The binder covered an exposed β-strand of an acyl-CoA thioesterase from a Bacteroidales bacterium, together with a neighboring helix and loops. All structures and binding outcomes described here were computed, not measured.

Target sequence: MTNPKPHEFFHSIPIQIRFNDIDKLEHVNNSVYQQFYDLGKVDYFDLVLGEHMDWNVEGLVIASISIEFLISIQLHDKIEVRSKVYEIGNKSLKMKQEIFNLTTGTVASTSKSVMVNYSNSQMKTLPIPDKWRERISAYEKDLSF

Starting design, a 63-residue minibinder: HRRRTRRIRIPINLKFKKGDRSVEVNLTARDLEEADEAVASFGKLYGDFEPPEVTVEVEEEEE

Predicted complex (target, then binder):
């Protein structure tokens, strides 16, 4: 493969920008970007896994987050968070996300995260359940896991 | 068509620990104000963790 295509996002959610999200009345406060990404994560897994996580049994927790701030977002911009799982390991998965500005047609921010399956009751990490792997694989149609 | 230009980028690494749990955060900010806001936000998010180890480097704009 000499020229891999960009990963295609199949999941997105619109984000309502609130007045309180604006710093100095001009730009979306960078402190809220991770909150937008978190909303994307919750919606993704609720939709794709078809069930809610119960961390007493098992659930995904953050092990790492990377965020790149590229272009400022204005109060009246229409934005969405796009989310994609691009790798599934034994006990972890990797998600890439972006905040896309529909008003300007640009990527305002990108993010990558590593999440680990963890059980509060067992106090340890667990393998990603086969049913979660199967559902994510079916959803991410342009990838093989 | 206009070439993309890169401005000053500020890579920031934060390492949070709480017992046997750890969280690593990597941010690439466009200026110091953005960097400060993002660091403060993650500090608040992980406020019940030990104070983070913080590493900051500034990349110069490419010509």
């Amino acid at each position: 493969m000499t020229n891999p295509k960009p990963h295609e996002f199949f999941h997105s959610i619109p984000i309502q920008i609130r007045f309180n999200d604006i710093d100095k009345l001009e730009h979306v406060n960078n402190s809220v970007y991770q909150q937008f990404y978190d909303l994307g994560k919750v919606d993704y897994f609720d939709l794709v896994l078809g069930e809610h996580m119960d961390w007493n049994v098992e659930g995904l927790v953050i092990a790492s987050i990377s965020i790149e701030f590229l272009i400022s977002i204005q109060l009246h911009d229409k934005i969405e968070v796009r989310s994609k799982v691009y790798e599934i390991g034994n006990k972890s998965l990797k998600m890439k996300q972006e905040i896309f500005n529909l008003t300007t047609g640009t990527v305002a921010s990108t993010s990558k995260s590593v999440m680990v399956n963890y059980s509060n009751s067992q106090m340890k990490t667990l393998p990603i359940p086969d049913k979660w792997r199967e559902r994510i694989s079916a959803y991410e149609k342009d990838l093989s896991f | 068509h206009r070439r993309r230009t890169r401005r000053i980028r500020i890579p920031i690494n934060l390492k949070f620990k709480k017992g046997d749990r750890s969280v690593e955060v990597n941010l690439t900010a466009r200026d110091l104000e953005e960097a400060d806001e993002a660091v403060a936000s993650f500090g608040k998010l992980y406020g019940d963790f030990e104070p983070p180890e913080v590493t900051v480097e500034v990349e110069e704009e490419e010509e």

Initially, Glu24, Asn26 and Thr28 in the binder's second strand formed backbone hydrogen bonds with target Ala63, Ile65, Ile67 and Phe69. The binder's helix lay against target Ser31, Gln34, Ile65 and Ile67. Each variant was compared with the parent sequence, the best design up to that point. All mutations were in the binder.

The Glu33→Ala variant was predicted to bind about as well as the parent sequence, which was kept. The mutation removed a loop carboxylate near target Asp23, and the alanine made no steady contact. Any repulsion between the two acids apparently cost little.

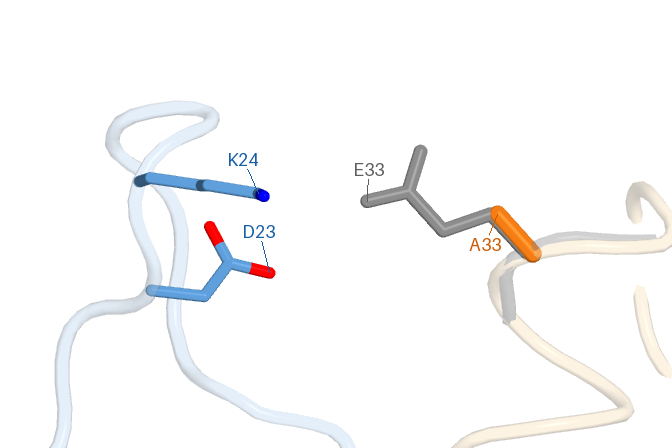
Glu33→Ala near target Asp23 and Lys24, with the old side chain gray, the new one orange and target residues blue. Dashes in these pictures mark polar contacts in a single prediction; a bond that most other predictions lack is treated as absent in the text.

For Val23→Leu/Leu27→Arg, the predicted effect was strongly unfavorable. These strand residues had rested against target Ile62 and Ile67, respectively, and the variant could not be placed reliably. A charge beside Ile67 may have been costly, although the mutations were not separated.

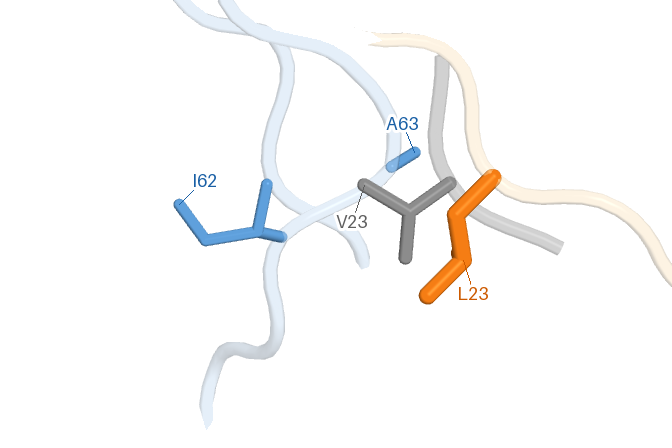
Val23→Leu, overlaid on the parent pose, beside target Ile62 and Ala63.

Carrying Asn26→Pro/Glu34→Leu, the binder formed a far weaker predicted interaction, with no dependable pose. Proline lacks the amide hydrogen needed for full strand pairing with target Ile65 and Ile67. Leucine, in the loop, could not reproduce the side-chain hydrogen bond from Glu34 to target Asn30. Either loss could have been responsible.

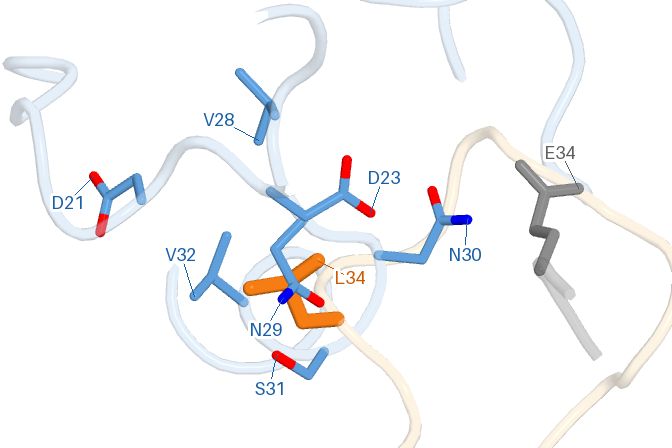
Glu34→Leu, overlaid on the parent pose, near target Asp23, Asn29 and Asn30.

The Ala29→Phe/Phe42→Trp variant outperformed the parent sequence in predicted binding and replaced it. At the strand's end, Ala29 had only grazed target Phe69, whereas phenylalanine lay against both Phe69 and Asn30. In the helix, tryptophan preserved the contacts with target Gln34, Ile65 and Ile67. Binder Leu27 also reached target Phe69 and Leu45 reached Gln34, while Glu34 lost its contacts with Asn30. The larger rings probably filled the interface better, but neither could be credited alone.

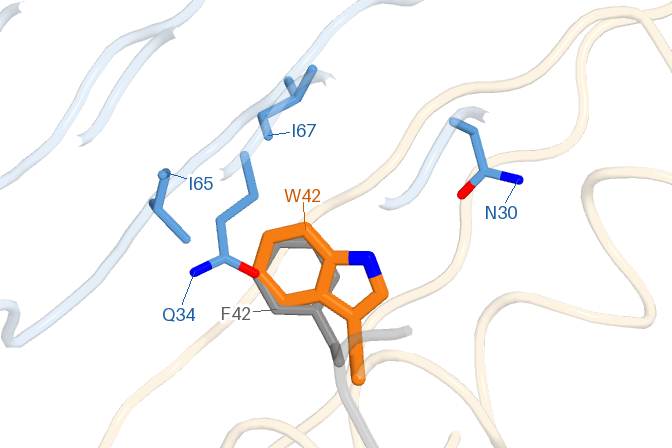
Phe42→Trp among target Asn30, Gln34, Ile65 and Ile67.

Tyr46→Val was predicted to be unfavorable and was not retained. This loop tyrosine had made only marginal contact with target Ile62, and valine made no steady contact. Binder Leu45 also lost target Gln34, suggesting that the ring supported the end of the helix.

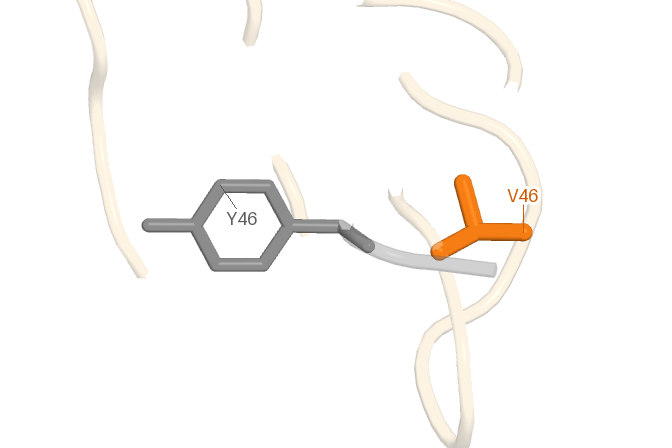
Tyr46→Val, with the previous binder overlaid on the new pose and no target residue close enough to draw.

With Arg30→Tyr, the modelled interaction was far stronger, and this variant became the parent sequence. In the loop after the strand, arginine had by then only brushed target Phe69 and Leu70. Tyrosine lay against Leu70 and hydrogen-bonded to target Glu68. A rigid ring with a polar tip seemed to suit this mixed nonpolar and acidic patch better than a flexible cation.

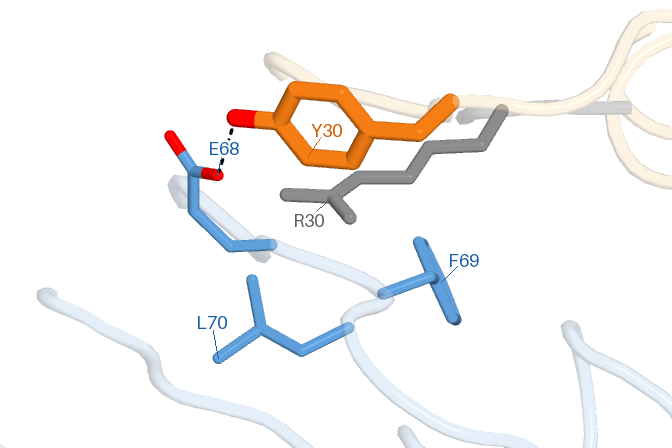
Arg30→Tyr beside target Glu68, Phe69 and Leu70.

The Ser22→Thr/Phe29→Lys variant fell far below the parent sequence in predicted binding, and its placement was uncertain. Ser22, in the strand, had only skimmed target Ile62 and Ala63. Replacing the ring that covered target Asn30 and Phe69 with a charged chain was the likelier cause, though it was not isolated.

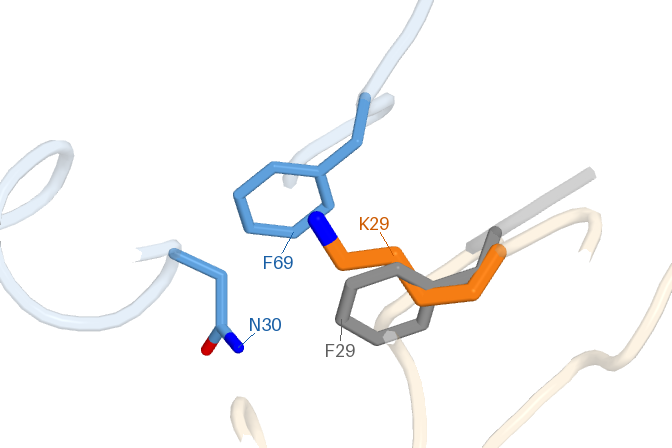
Phe29→Lys, overlaid on the parent pose, beside target Asn30 and Phe69.

For Asn26→Asp, the prediction was neutral, and the parent sequence stood. Aspartate kept the backbone hydrogen bonds to target Ile65 and Ile67 and the contact with Ser66, consistent with a strand position that acted mainly through its backbone.

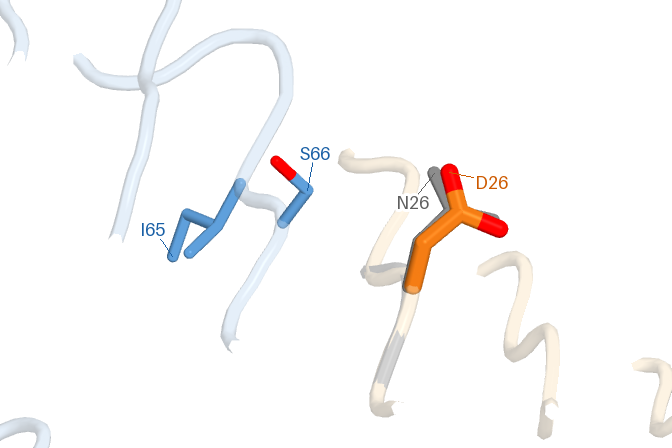
Asn26→Asp beside target Ile65 and Ser66.

Carrying Leu27→Phe/Ala38→Asn, the binder was predicted to interact far more weakly. Leucine had touched target Ile67 and Phe69, but phenylalanine reached only Ile67. In the helix, asparagine turned a glancing contact with target Asn30 into closer ones with Asn30 and Ser31, including a hydrogen bond. However, binder Thr28 lost its backbone pairing with target Phe69, and Tyr30 its bond to Glu68. The added bulk may have pried open this end of the interface.

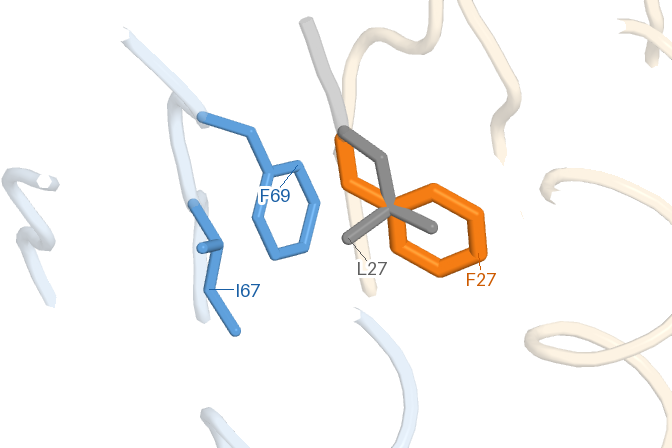
Leu27→Phe beside target Ile67 and Phe69.

The Leu27→Phe/Leu45→Tyr variant greatly underperformed the parent sequence in predicted binding and had no reliable pose. Rings replaced leucines that had fitted against target Ile67 and Phe69 (strand position 27) and Gln34 (helix position 45). Both variants with Phe27 fared poorly, suggesting crowding there, but each carried a second mutation.

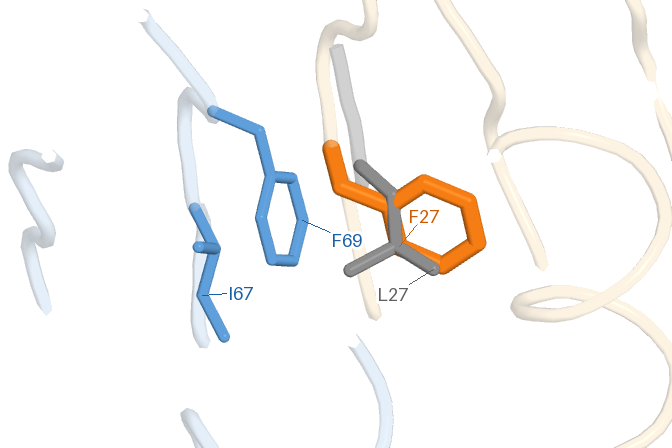
Leu27→Phe near target Ile67 and Phe69.

The computed effect of Glu24→Asp/Trp42→Met was unfavorable. Aspartate kept the strand pairing with target Ala63 and Ile65 and added contact with Ser64. In the parent sequence, Trp42 hydrogen-bonded to target Asn30 and touched Ser31, Gln34 and Ile67, of which methionine retained only Gln34. Loss of the broad indole ring was therefore the more plausible cause.

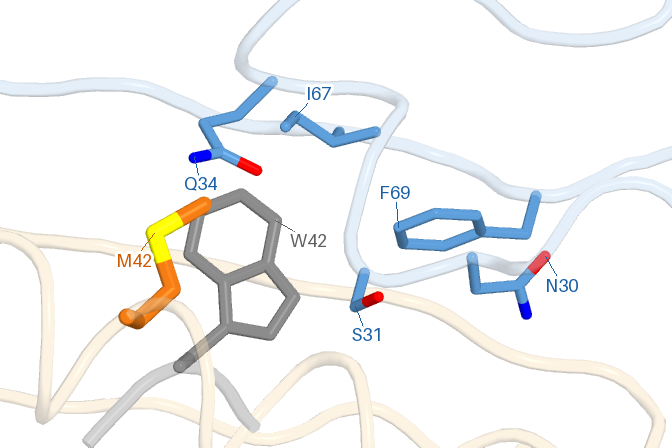
Trp42→Met among target Asn30, Ser31, Gln34 and Ile67.

With Phe49→Arg, the predicted interaction was far weaker. Neither residue at this loop position made steady contact with the target, so the contacts did not explain the result. The phenylalanine may have stabilized the binder's own fold.

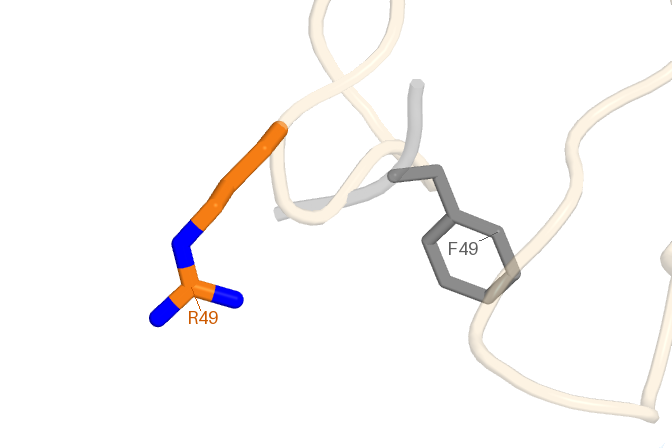
Phe49→Arg, with the previous binder overlaid on the new pose and no target residue within drawing range.

The Glu24→Ser/Trp42→Leu variant was predicted to bind far less well than the parent sequence, and no trustworthy pose emerged. Serine could in principle still pair with target Ala63 and Ile65. Leucine, like methionine, was probably too small to span target Ser31, Gln34 and Ile67, although position 24 had changed in both variants.

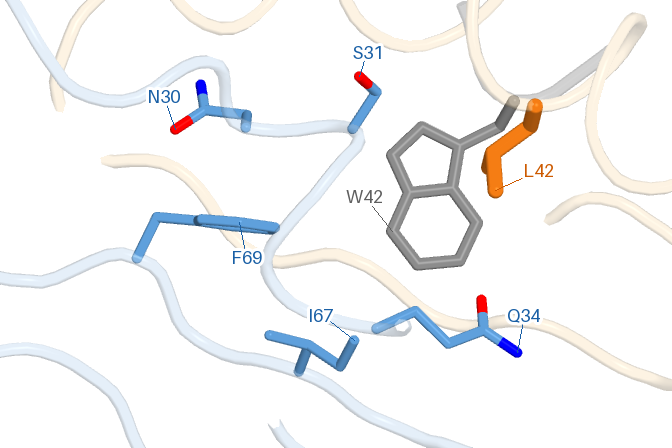
Trp42→Leu near target Ser31, Gln34 and Ile67.

Ser41→His/Leu45→His was neutral in the prediction and was not carried forward. In the helix, Ser41 had lain at the fringe of target Asn29, Asn30 and Ser31. His41 hydrogen-bonded to the Ser31 backbone, and His45 kept the contact with target Gln34. Binder Trp42 gained target Ile65 but lost Asn30 and Ser31, so gains and losses may have cancelled.

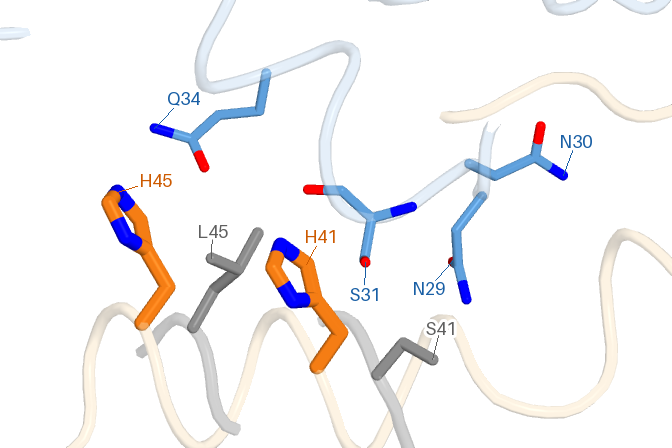
Ser41→His/Leu45→His beside target Asn29, Asn30, Ser31 and Gln34.

Carrying Ser22→Lys/Ser41→Asn, the binder formed a stronger predicted interaction and became the parent sequence. Lys22 remained as peripheral to target Ile62 and Ala63 as serine had been. Asn41 formed hydrogen bonds with target Asn29 and Asn30, as suits an amide that can both donate and accept. These bonds probably explained the gain, although a contribution from Lys22 was not excluded.

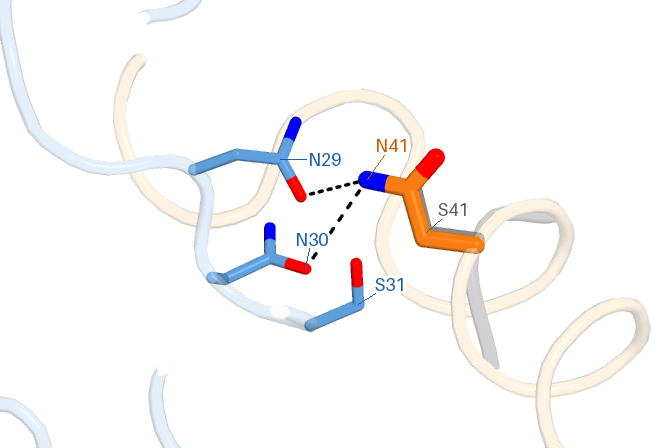
Ser41→Asn beside target Asn29, Asn30 and Ser31.

The Asn26→Asp/Phe49→Arg variant fell well short of the parent sequence in predicted binding, by a large margin. Strand pairing at position 26 persisted, and Arg49 again made no steady contact. Binder Asn41 lost its bond to target Asn30, and Glu37 approached the like-charged target Asp23. The earlier single mutations pointed to Arg49 as the main cause.

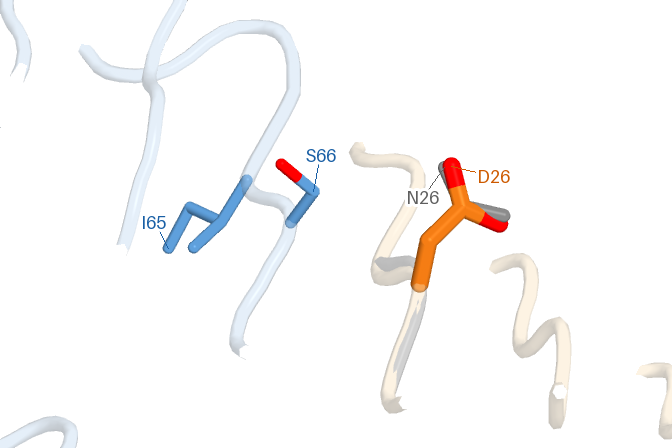
Asn26→Asp next to target Ile65 and Ser66.

For Glu34→Asp/Asn41→Arg, the prediction was strongly unfavorable. In the parent sequence, Glu34 hydrogen-bonded to target His27 and, through a backbone bond, to Asn30, whereas the shorter aspartate only grazed Asn30. Arg41 kept the bond to target Asn29 and touched Ser31, but lost the bond to Asn30. Both positions may have depended on side-chain length.

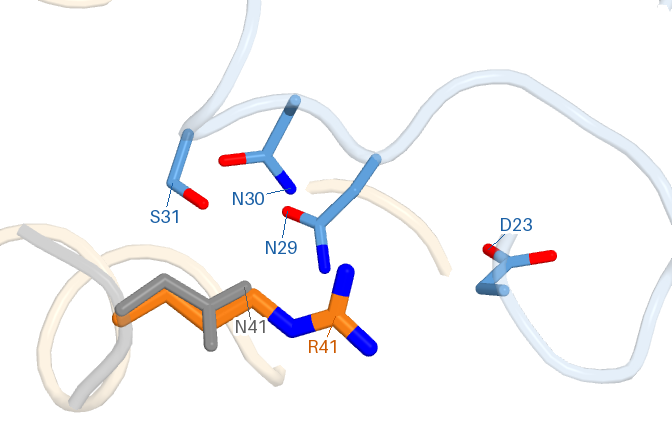
Asn41→Arg near target Asp23, Asn29, Asn30 and Ser31.

With Asn41→Phe, the modelled interaction was far weaker. The ring rested on target Ser31 but could not replace the hydrogen bonds to Asn29 and Asn30. Binder Glu34 also lost target His27, and Tyr30 lost Leu70. Nonpolar bulk appeared to suit this polar site poorly.

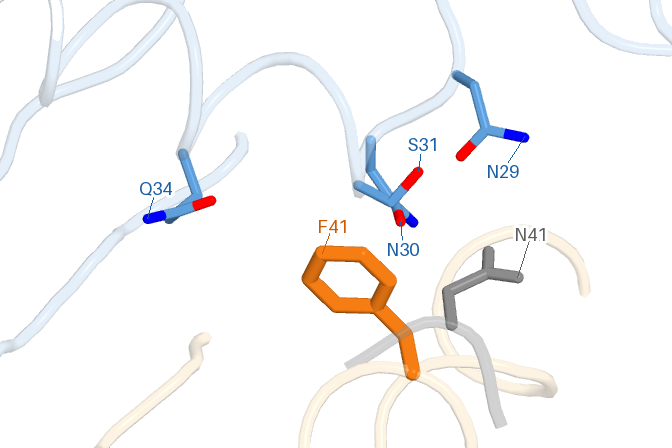
Asn41→Phe among target Asn29, Asn30, Ser31 and Gln34.

The best design overall carried Ser22→Lys/Ala29→Phe/Arg30→Tyr/Ser41→Asn/Phe42→Trp. It was predicted to bind far better than the starting design, with a confidently modelled interface.

Final sequence: HRRRTRRIRIPINLKFKKGDRKVEVNLTFYDLEEADEAVANWGKLYGDFEPPEVTVEVEEEEE

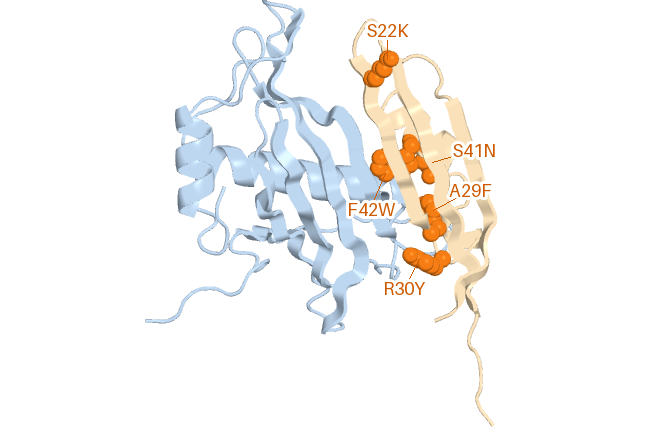
The final complex, with the target pale blue, the binder pale orange and side chains that differ from the start as orange spheres.

The predictions favored a binder strand paired through positions 24, 26 and 28 with the target backbone from Ala63 to Phe69. Beside it, they favored leucine at 27 against target Ile67 and Phe69, an aromatic ring at 29 against Asn30 and Phe69, and tyrosine at 30 bridging Glu68 and Leu70. The target helix and preceding loop were best met by tryptophan at 42 against Ser31, Gln34 and Ile67, a compact amide at 41 bonding to Asn29 and Asn30, and glutamate at 34 reaching His27. Single mutations argued against Phe41 and against replacing Tyr46 with valine or Phe49 with arginine, despite their scant target contact. Paired mutations argued, less conclusively, against proline in the paired strand, charges at 27 or 29, a ring at 27, and smaller side chains at 34 or 42.